# Designing a nanobody against a Pseudomonas DUF6124 protein

Our target was a DUF6124 family protein from an unclassified Pseudomonas, possibly a single domain of it.

Target sequence: MKTQVNDDLPTSVFNVRPDLSSEEALVNASELLASASAMANEQAFSSSGSQRLQTFGLAQLIESAHLLVNKKRGQI

The site was a largely helical surface mixing hydrophobic and polar side chains, and our binder was a nanobody, numbered sequentially along its chain.

Starting nanobody: QVQLVESGGGSVQPGGSLRLSCVVSGYTSSDYIVGWFRQVPGKGLEWVSGIDTDDDDTYYADSVKGRFTISQDNAKNTVYLQMNSLKPEDTAMYYCAAKDLEDPTGFVFDYWGKGTQVTVSS

The predicted pose of the binder on its target:
């Protein structure tokens, strides 16, 4: 079985299945963003100094994306 | 009720300067973060700069470091964003936003201004 030689294609760290529906993609994105939002919020309240300010801005951006994904989900 | 009112936006040529102001009214806490988000229509928000009003800690996005300076005058409840060496890429609606650090119940920024437009073009 000589075809087992690993002829590595350039691989993306992240792949999306070609049969993934728009609804399924949005549900997964919403769950990822909810998890990221919760993590960022915890970090913001447990941080101090300039790191704290940076983390509050990060948390806002994540939550804004989360809300937008949920709005699109309601449209489909 | 807490309100944030931005001012100081306008049109300038590349290399010019503007100073944005954010007046915070109705806010009784002395410990909050005030900062600036910006948005180009059809694009996402960007966290530009923030200041902790209690200890003057500051944050700047890499895209504005060395060009923008955030400061405050607590006697006037006003936060300033001095914007120097402006570029066409800085063209956006700039929103002042505030988070009360004594209120743990909200996720992030609780209060937002209506925005002030900054346009950098020839």
């Amino acid at each position: 079985m000589k075809t087992q030689v690993n002829d590595d294609l350039p691989t993306s760290v992240f792949n999306v299945r070609p049969d993934l529906s728009s609804e399924e993609a949005l549900v997964n994105a919403s769950e990822l963003l909810a998890s990221a939002s919760a993590m960022a919020n915890e970090q913001a309240f447990s941080s101090s100094g300039s790191q704290r300010l940076q983390t509050f801005g990060l948390a806002q951006l994540i939550e804004s994306a989360h809300l937008l994904v949920n709005k699109k989900r309601g449209q489909i | 009720q807490v309100q944030l009112v931005e001012s100081g936006g306008g049109s300038v040529q590349p290399g010019g300067s503007l100073r944005l102001s954010c007046v915070v009214s109705g806010y009784t806490s002395s410990d909050y973060i005030v900062g600036w988000f910006r948005q180009v229509p059809g694009k996402g928000l960007e966290w530009v700069s923030g200041i902790d009003t209690d200890d003057d800690d500051t944050y700047y996005a890499d895209s504005v470091k060395g060009r923008f300076t955030i400061s405050q005058d607590n006697a006037k409840n006003t936060v300033y964003l001095q914007m120097n060496s402006l570029k066409p890429e800085d063209t956006a609606m700039y929103y002042c936003a505030a988070k009360d650090l004594e209120d743990p119940t909200g996720f992030v920024f609780d209060y937002w201004g209506k925005g002030t437009q900054v346009t950098v073009s020839s």

At the outset, its CDRs and framework gathered around the target's L53, F56 and Q60. Every structure and binding change here came from computation, with nothing measured at the bench. In what follows, mutated positions belong to the nanobody, and the partners they touch belong to the target.

## Trial 1

We began with D57→W in CDR2 and F109→W in CDR3, which gave a poorer predicted binder. D57 had rested against G49, while F109 had packed against F56 and Q60 and hydrogen-bonded to Q60 through its backbone. The variant could not be placed reliably, and either bulky tryptophan might have been responsible.

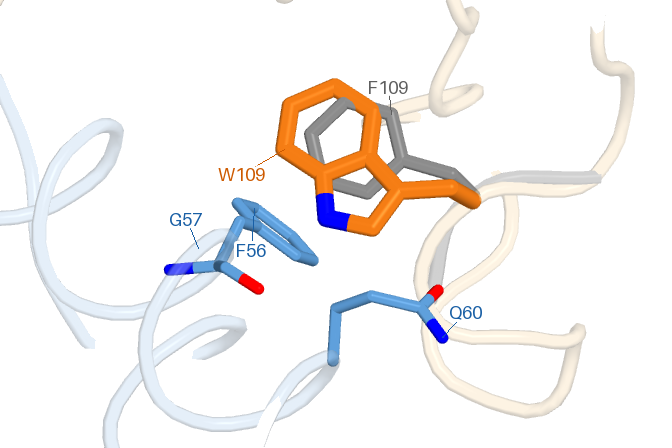
F109→W near F56, G57 and Q60, overlaid on the earlier pose, with the old side chain gray, the new one orange and target residues blue. In every panel, a dashed line is a polar contact in that particular model; the text goes by what most predictions agree on, which may be fewer bonds.

## Trial 2

I33→F, in CDR1, was predicted to weaken binding. The isoleucine had nestled against L53 and F56, and with phenylalanine the binding mode became uncertain. Both are hydrophobic, so the trouble was probably size or shape.

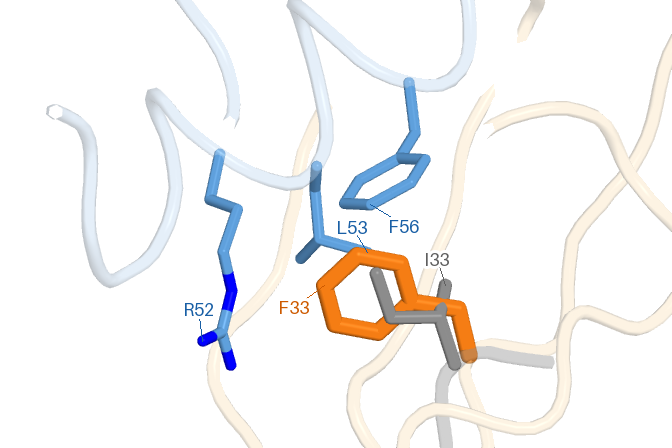
I33→F with the target's R52, L53 and F56.

## Trial 3

With F107→Y in CDR3, predicted affinity hardly moved. Phenylalanine had leaned on N41, whereas tyrosine only grazed E63. The added hydroxyl apparently found no useful partner, and we kept the starting design.

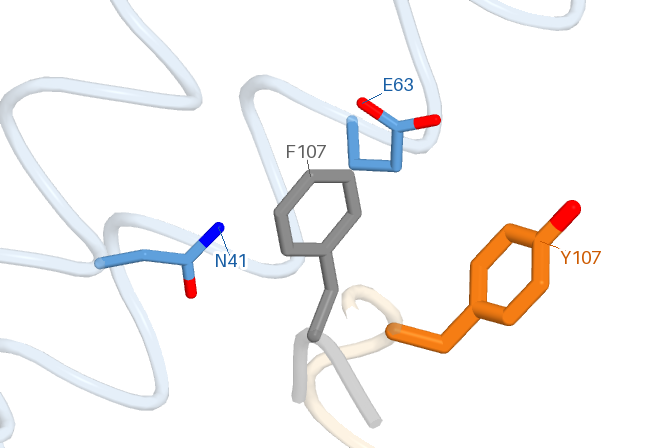
F107→Y with the target's N41 and E63.

## Trial 4

I51→Y, in CDR2, was predicted to be tolerated, without benefit. Both side chains merely brushed L53, suggesting that this position contributed little directly. The current lead stood.

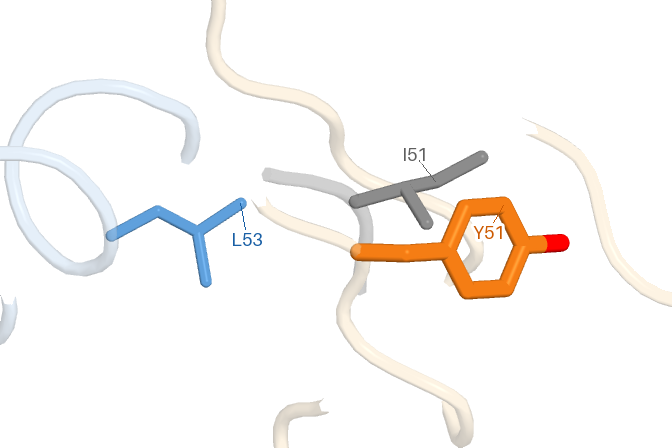
I51→Y beside the target's L53.

## Trial 5

Pairing F107→L with F109→L brought a large predicted loss. One ring had met N41, the other F56 and Q60, and without them no dependable complex emerged. Leucine is greasy but lacks a broad, flat face, which may have mattered at either position.

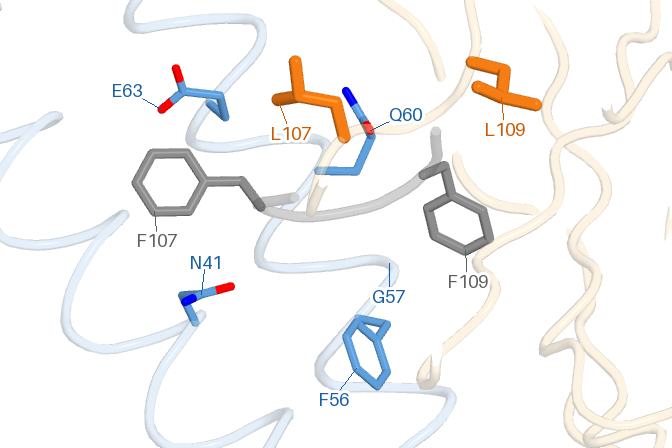
F107→L and F109→L, overlaid on the earlier pose, near N41, F56, Q60 and E63.

## Trial 6

D57→T, with P104→V and G106→M in CDR3, left predicted binding about level, and none was kept. Threonine sat against G49 as aspartate had, so the charge seemed dispensable. Valine, like proline, skimmed F45. Glycine had lightly touched N41 and F45, but methionine made no lasting contact.

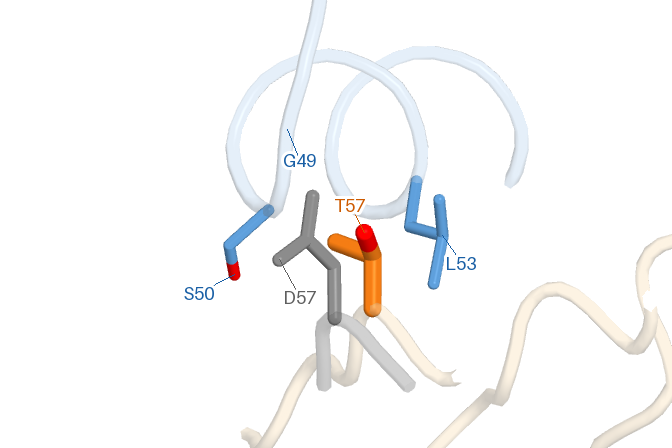
D57→T with the target's G49, S50 and L53.

## Trial 7

Y59→W in CDR2, K99→R in CDR3 and F109→L together made a far poorer predicted binder. Y59 had covered L53 and Q54, and K99 and F109 had both pressed on F56. With no trustworthy pose we could not separate the causes, although F109→L had also featured in the previous large loss.

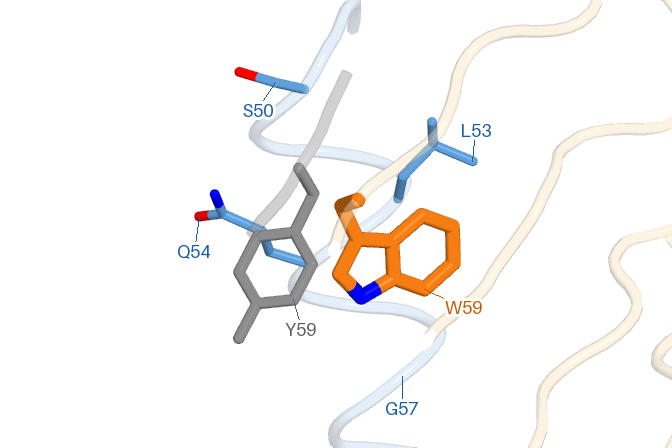
Y59→W with the target's S50, L53, Q54 and G57.

## Trial 8

Predicted affinity decreased sharply with the CDR3 pair L101→Y and F109→I. L101 had packed against R52 and F56, and F109 against F56 and Q60; the new arrangement was unresolved. Every aliphatic replacement of F109 had accompanied a large loss, implicating its ring, though always alongside other mutations.

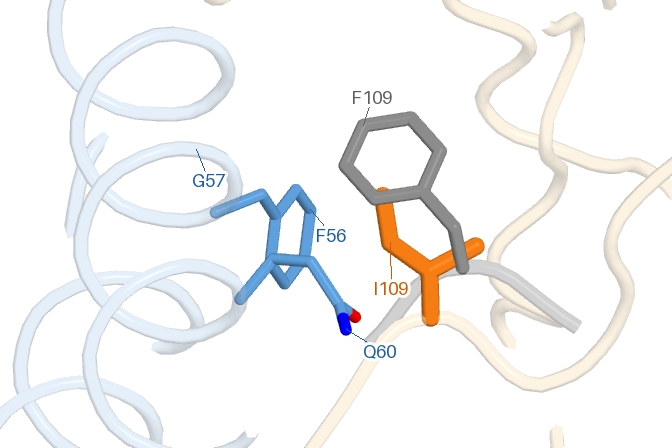
F109→I with the target's F56, G57 and Q60.

## Trial 9

P104→V on its own made little predicted difference. Valine settled against F45, which proline had only skimmed, but this extra hydrophobic contact did not earn it a place in the current lead.

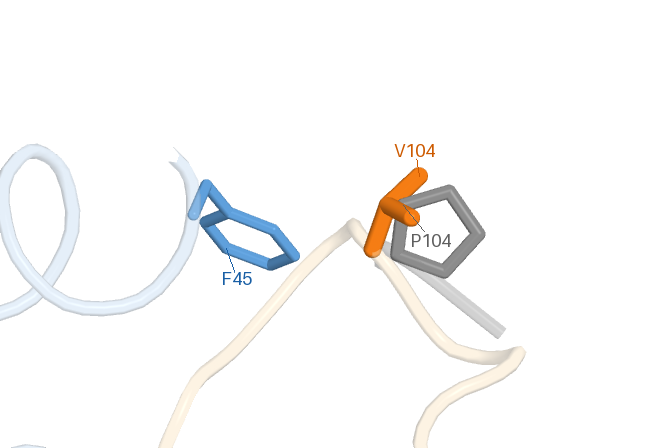
P104→V beside the target's F45.

## Trial 10

I33→S with F107→I was predicted to be severely damaging. The original residues had engaged L53 and F56, and N41, respectively, and the variant had no convincing pose. Small, polar serine plausibly left a hydrophobic patch uncovered, but losing the ring at 107 could also have contributed.

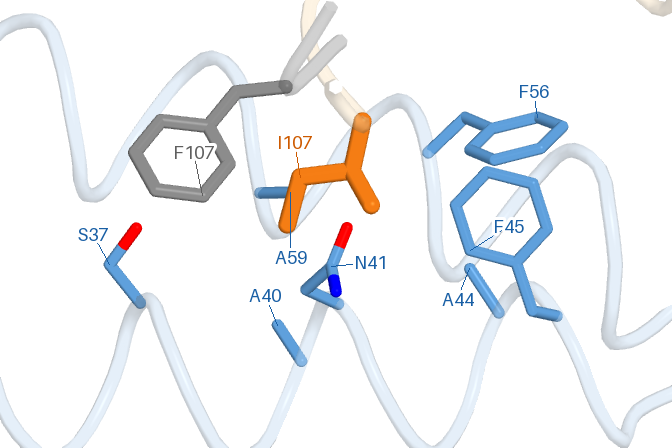
F107→I among target residues including S37, N41, F45 and F56.

## Trial 11

The CDR3 mutations L101→V and V108→T were predicted to be neutral overall. The shorter V101 held F56 but lost R52. T108 kept valine's contact with Q60 and added E63, while the nanobody's F107 picked up A44, F45 and F56. These shifts may have offset one another, and neither mutation was retained.

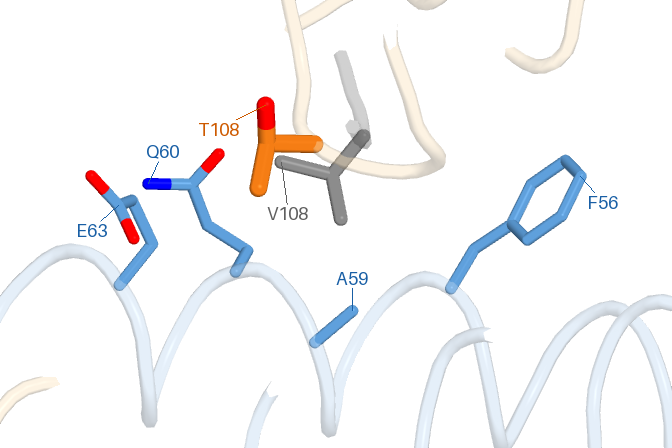
V108→T with the target's F56, A59, Q60 and E63.

## Trial 12

Combining K99→P with L101→V produced a predicted loss. Both original residues had touched F56, and the variant's placement was unreliable. Because L101→V had just been tolerated in another pairing, suspicion fell on proline, which restricts the backbone and lacks lysine's long hydrocarbon stem.

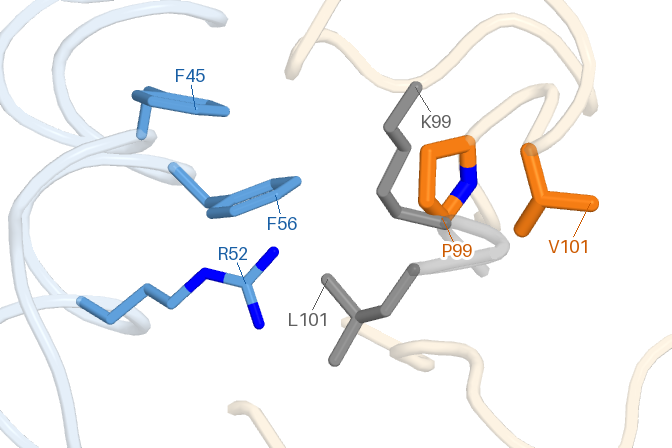
K99→P and L101→V with the target's F45, R52 and F56.

## Trial 13

P104→R with G106→R was predicted to strengthen binding, and this variant became the current lead. Where proline had skimmed F45, R104 packed against it and formed a backbone hydrogen bond to N41. R106 only brushed N41, giving up glycine's light touch on F45.

Elsewhere, the nanobody's L101 reached F45 and its F107 reached A38, suggesting that the loop had reseated. Arginine's long side chain can lie along an aromatic ring, but neither mutation was tested alone.

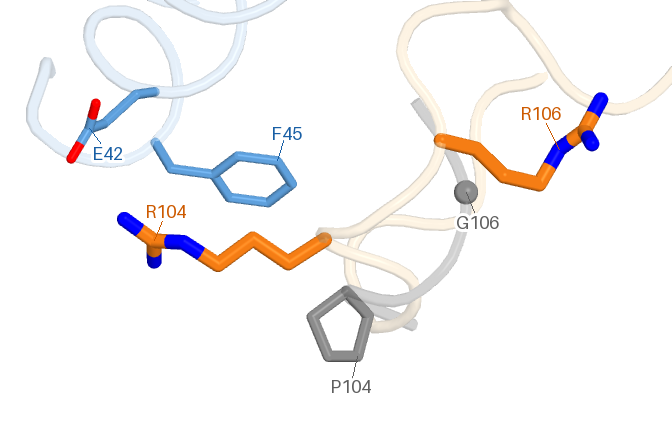
P104→R and G106→R with the target's E42 and F45.

## Trial 14

Predicted affinity decreased with Y59→T, K99→I and F107→H. T59 retained L53 and Q54 and added S50, and I99 still met F56. However, F107 had been lying across S37, A38, N41 and E63, whereas histidine made only glancing contact with N41, F45 and F56.

Hydrogen bonds also vanished between the nanobody's W47, T58 and R104 and the target's L53, S50 and N41, respectively. The interface appeared to loosen broadly, with no single mutation clearly to blame.

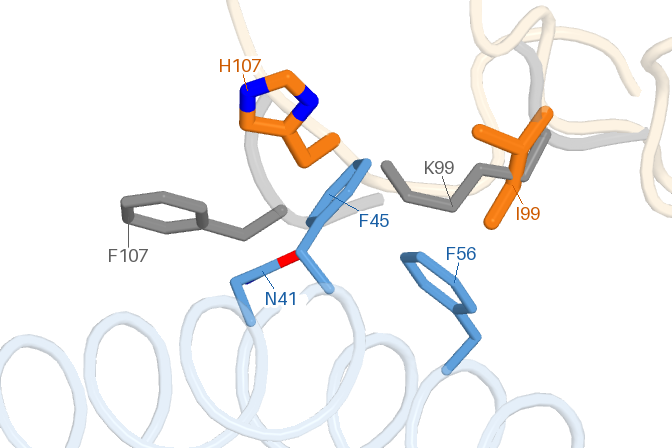
F107→H and K99→I near N41, F45 and F56, with the old binder overlaid on the new pose.

## Trial 15

F107→R alone gave a better predicted binder and was carried forward. Arginine preserved the packing against S37, A38, N41 and E63. It also hydrogen-bonded to S37 and the backbone of A34, and formed a salt bridge with E63. A long side chain tipped with hydrogen-bond donors seemed to suit this fairly polar patch, offering interactions that phenylalanine could not.

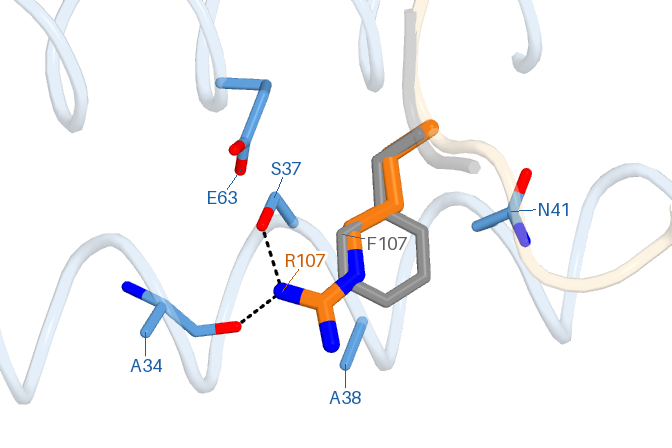
F107→R with the target's A34, S37, A38, N41 and E63.

## Trial 16

V108→E yielded neither a predicted gain nor a loss, so the current lead stayed. Glutamate packed against Q60 and E63 just as valine had. Even a negative charge beside E63 was accommodated, perhaps because it could point toward solvent.

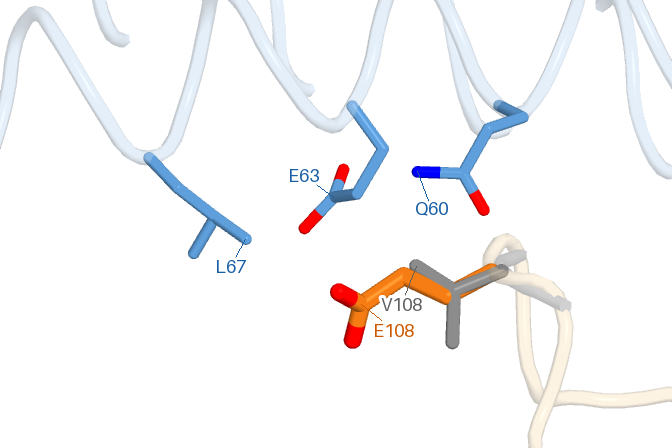
V108→E with the target's Q60, E63 and L67.

## Trial 17

T58→I in CDR2, L101→F and V108→E were together predicted to be advantageous, and all were kept. I58 preserved threonine's hydrogen bond to S50, which ran through the backbone. F101 retained leucine's contacts with F45 and F56 and added R52. E108 still met Q60 and E63, although the nanobody's R107 lost its salt bridge to E63.

An aromatic ring among two phenylalanines and an arginine was an appealing explanation, especially as V108→E alone had been neutral. Still, the effects of L101→F and T58→I were never separated.

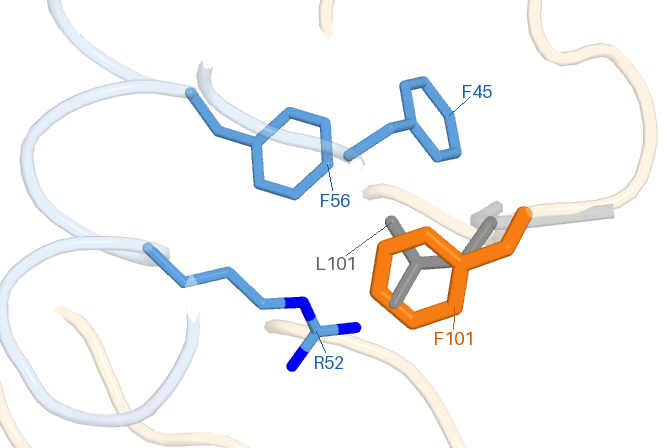
L101→F with the target's F45, R52 and F56.

## What this target wants from a binder

The best design carried T58→I, L101→F, P104→R, G106→R, F107→R and V108→E. It was a far better predicted binder than the start, with a confidently modelled interface.

Final nanobody: QVQLVESGGGSVQPGGSLRLSCVVSGYTSSDYIVGWFRQVPGKGLEWVSGIDTDDDDIYYADSVKGRFTISQDNAKNTVYLQMNSLKPEDTAMYYCAAKDFEDRTRREFDYWGKGTQVTVSS

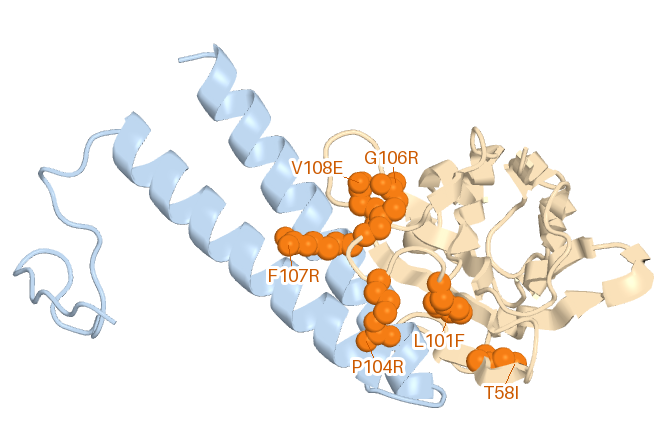
The final complex, with the target pale blue, the binder pale orange and side chains that differ from the start as orange spheres.

The predictions favored preserving the packing around the target's L53, F56 and Q60: a medium-sized aliphatic residue at nanobody position 33, tyrosine at 59, lysine at 99 and phenylalanine at 109. Only position 33 was tested alone among these. The framework's F37, L45, W47 and W112 supported this core, and the nanobody's D52 paired with the target's R52 in the final model.

Around the core, the predictions favored an aromatic ring at 101 and arginines at 104 and 106, each as part of a combination, with 101 and 104 meeting the target's F45. The clearest single preference was arginine at 107, hydrogen-bonding to the target's A34 and S37. Positions 51 and 108 appeared permissive.

The changes to avoid, on these predictions, were a bulky ring at 33 and, less certainly, serine there, proline at 99 and any of the tested replacements for F109.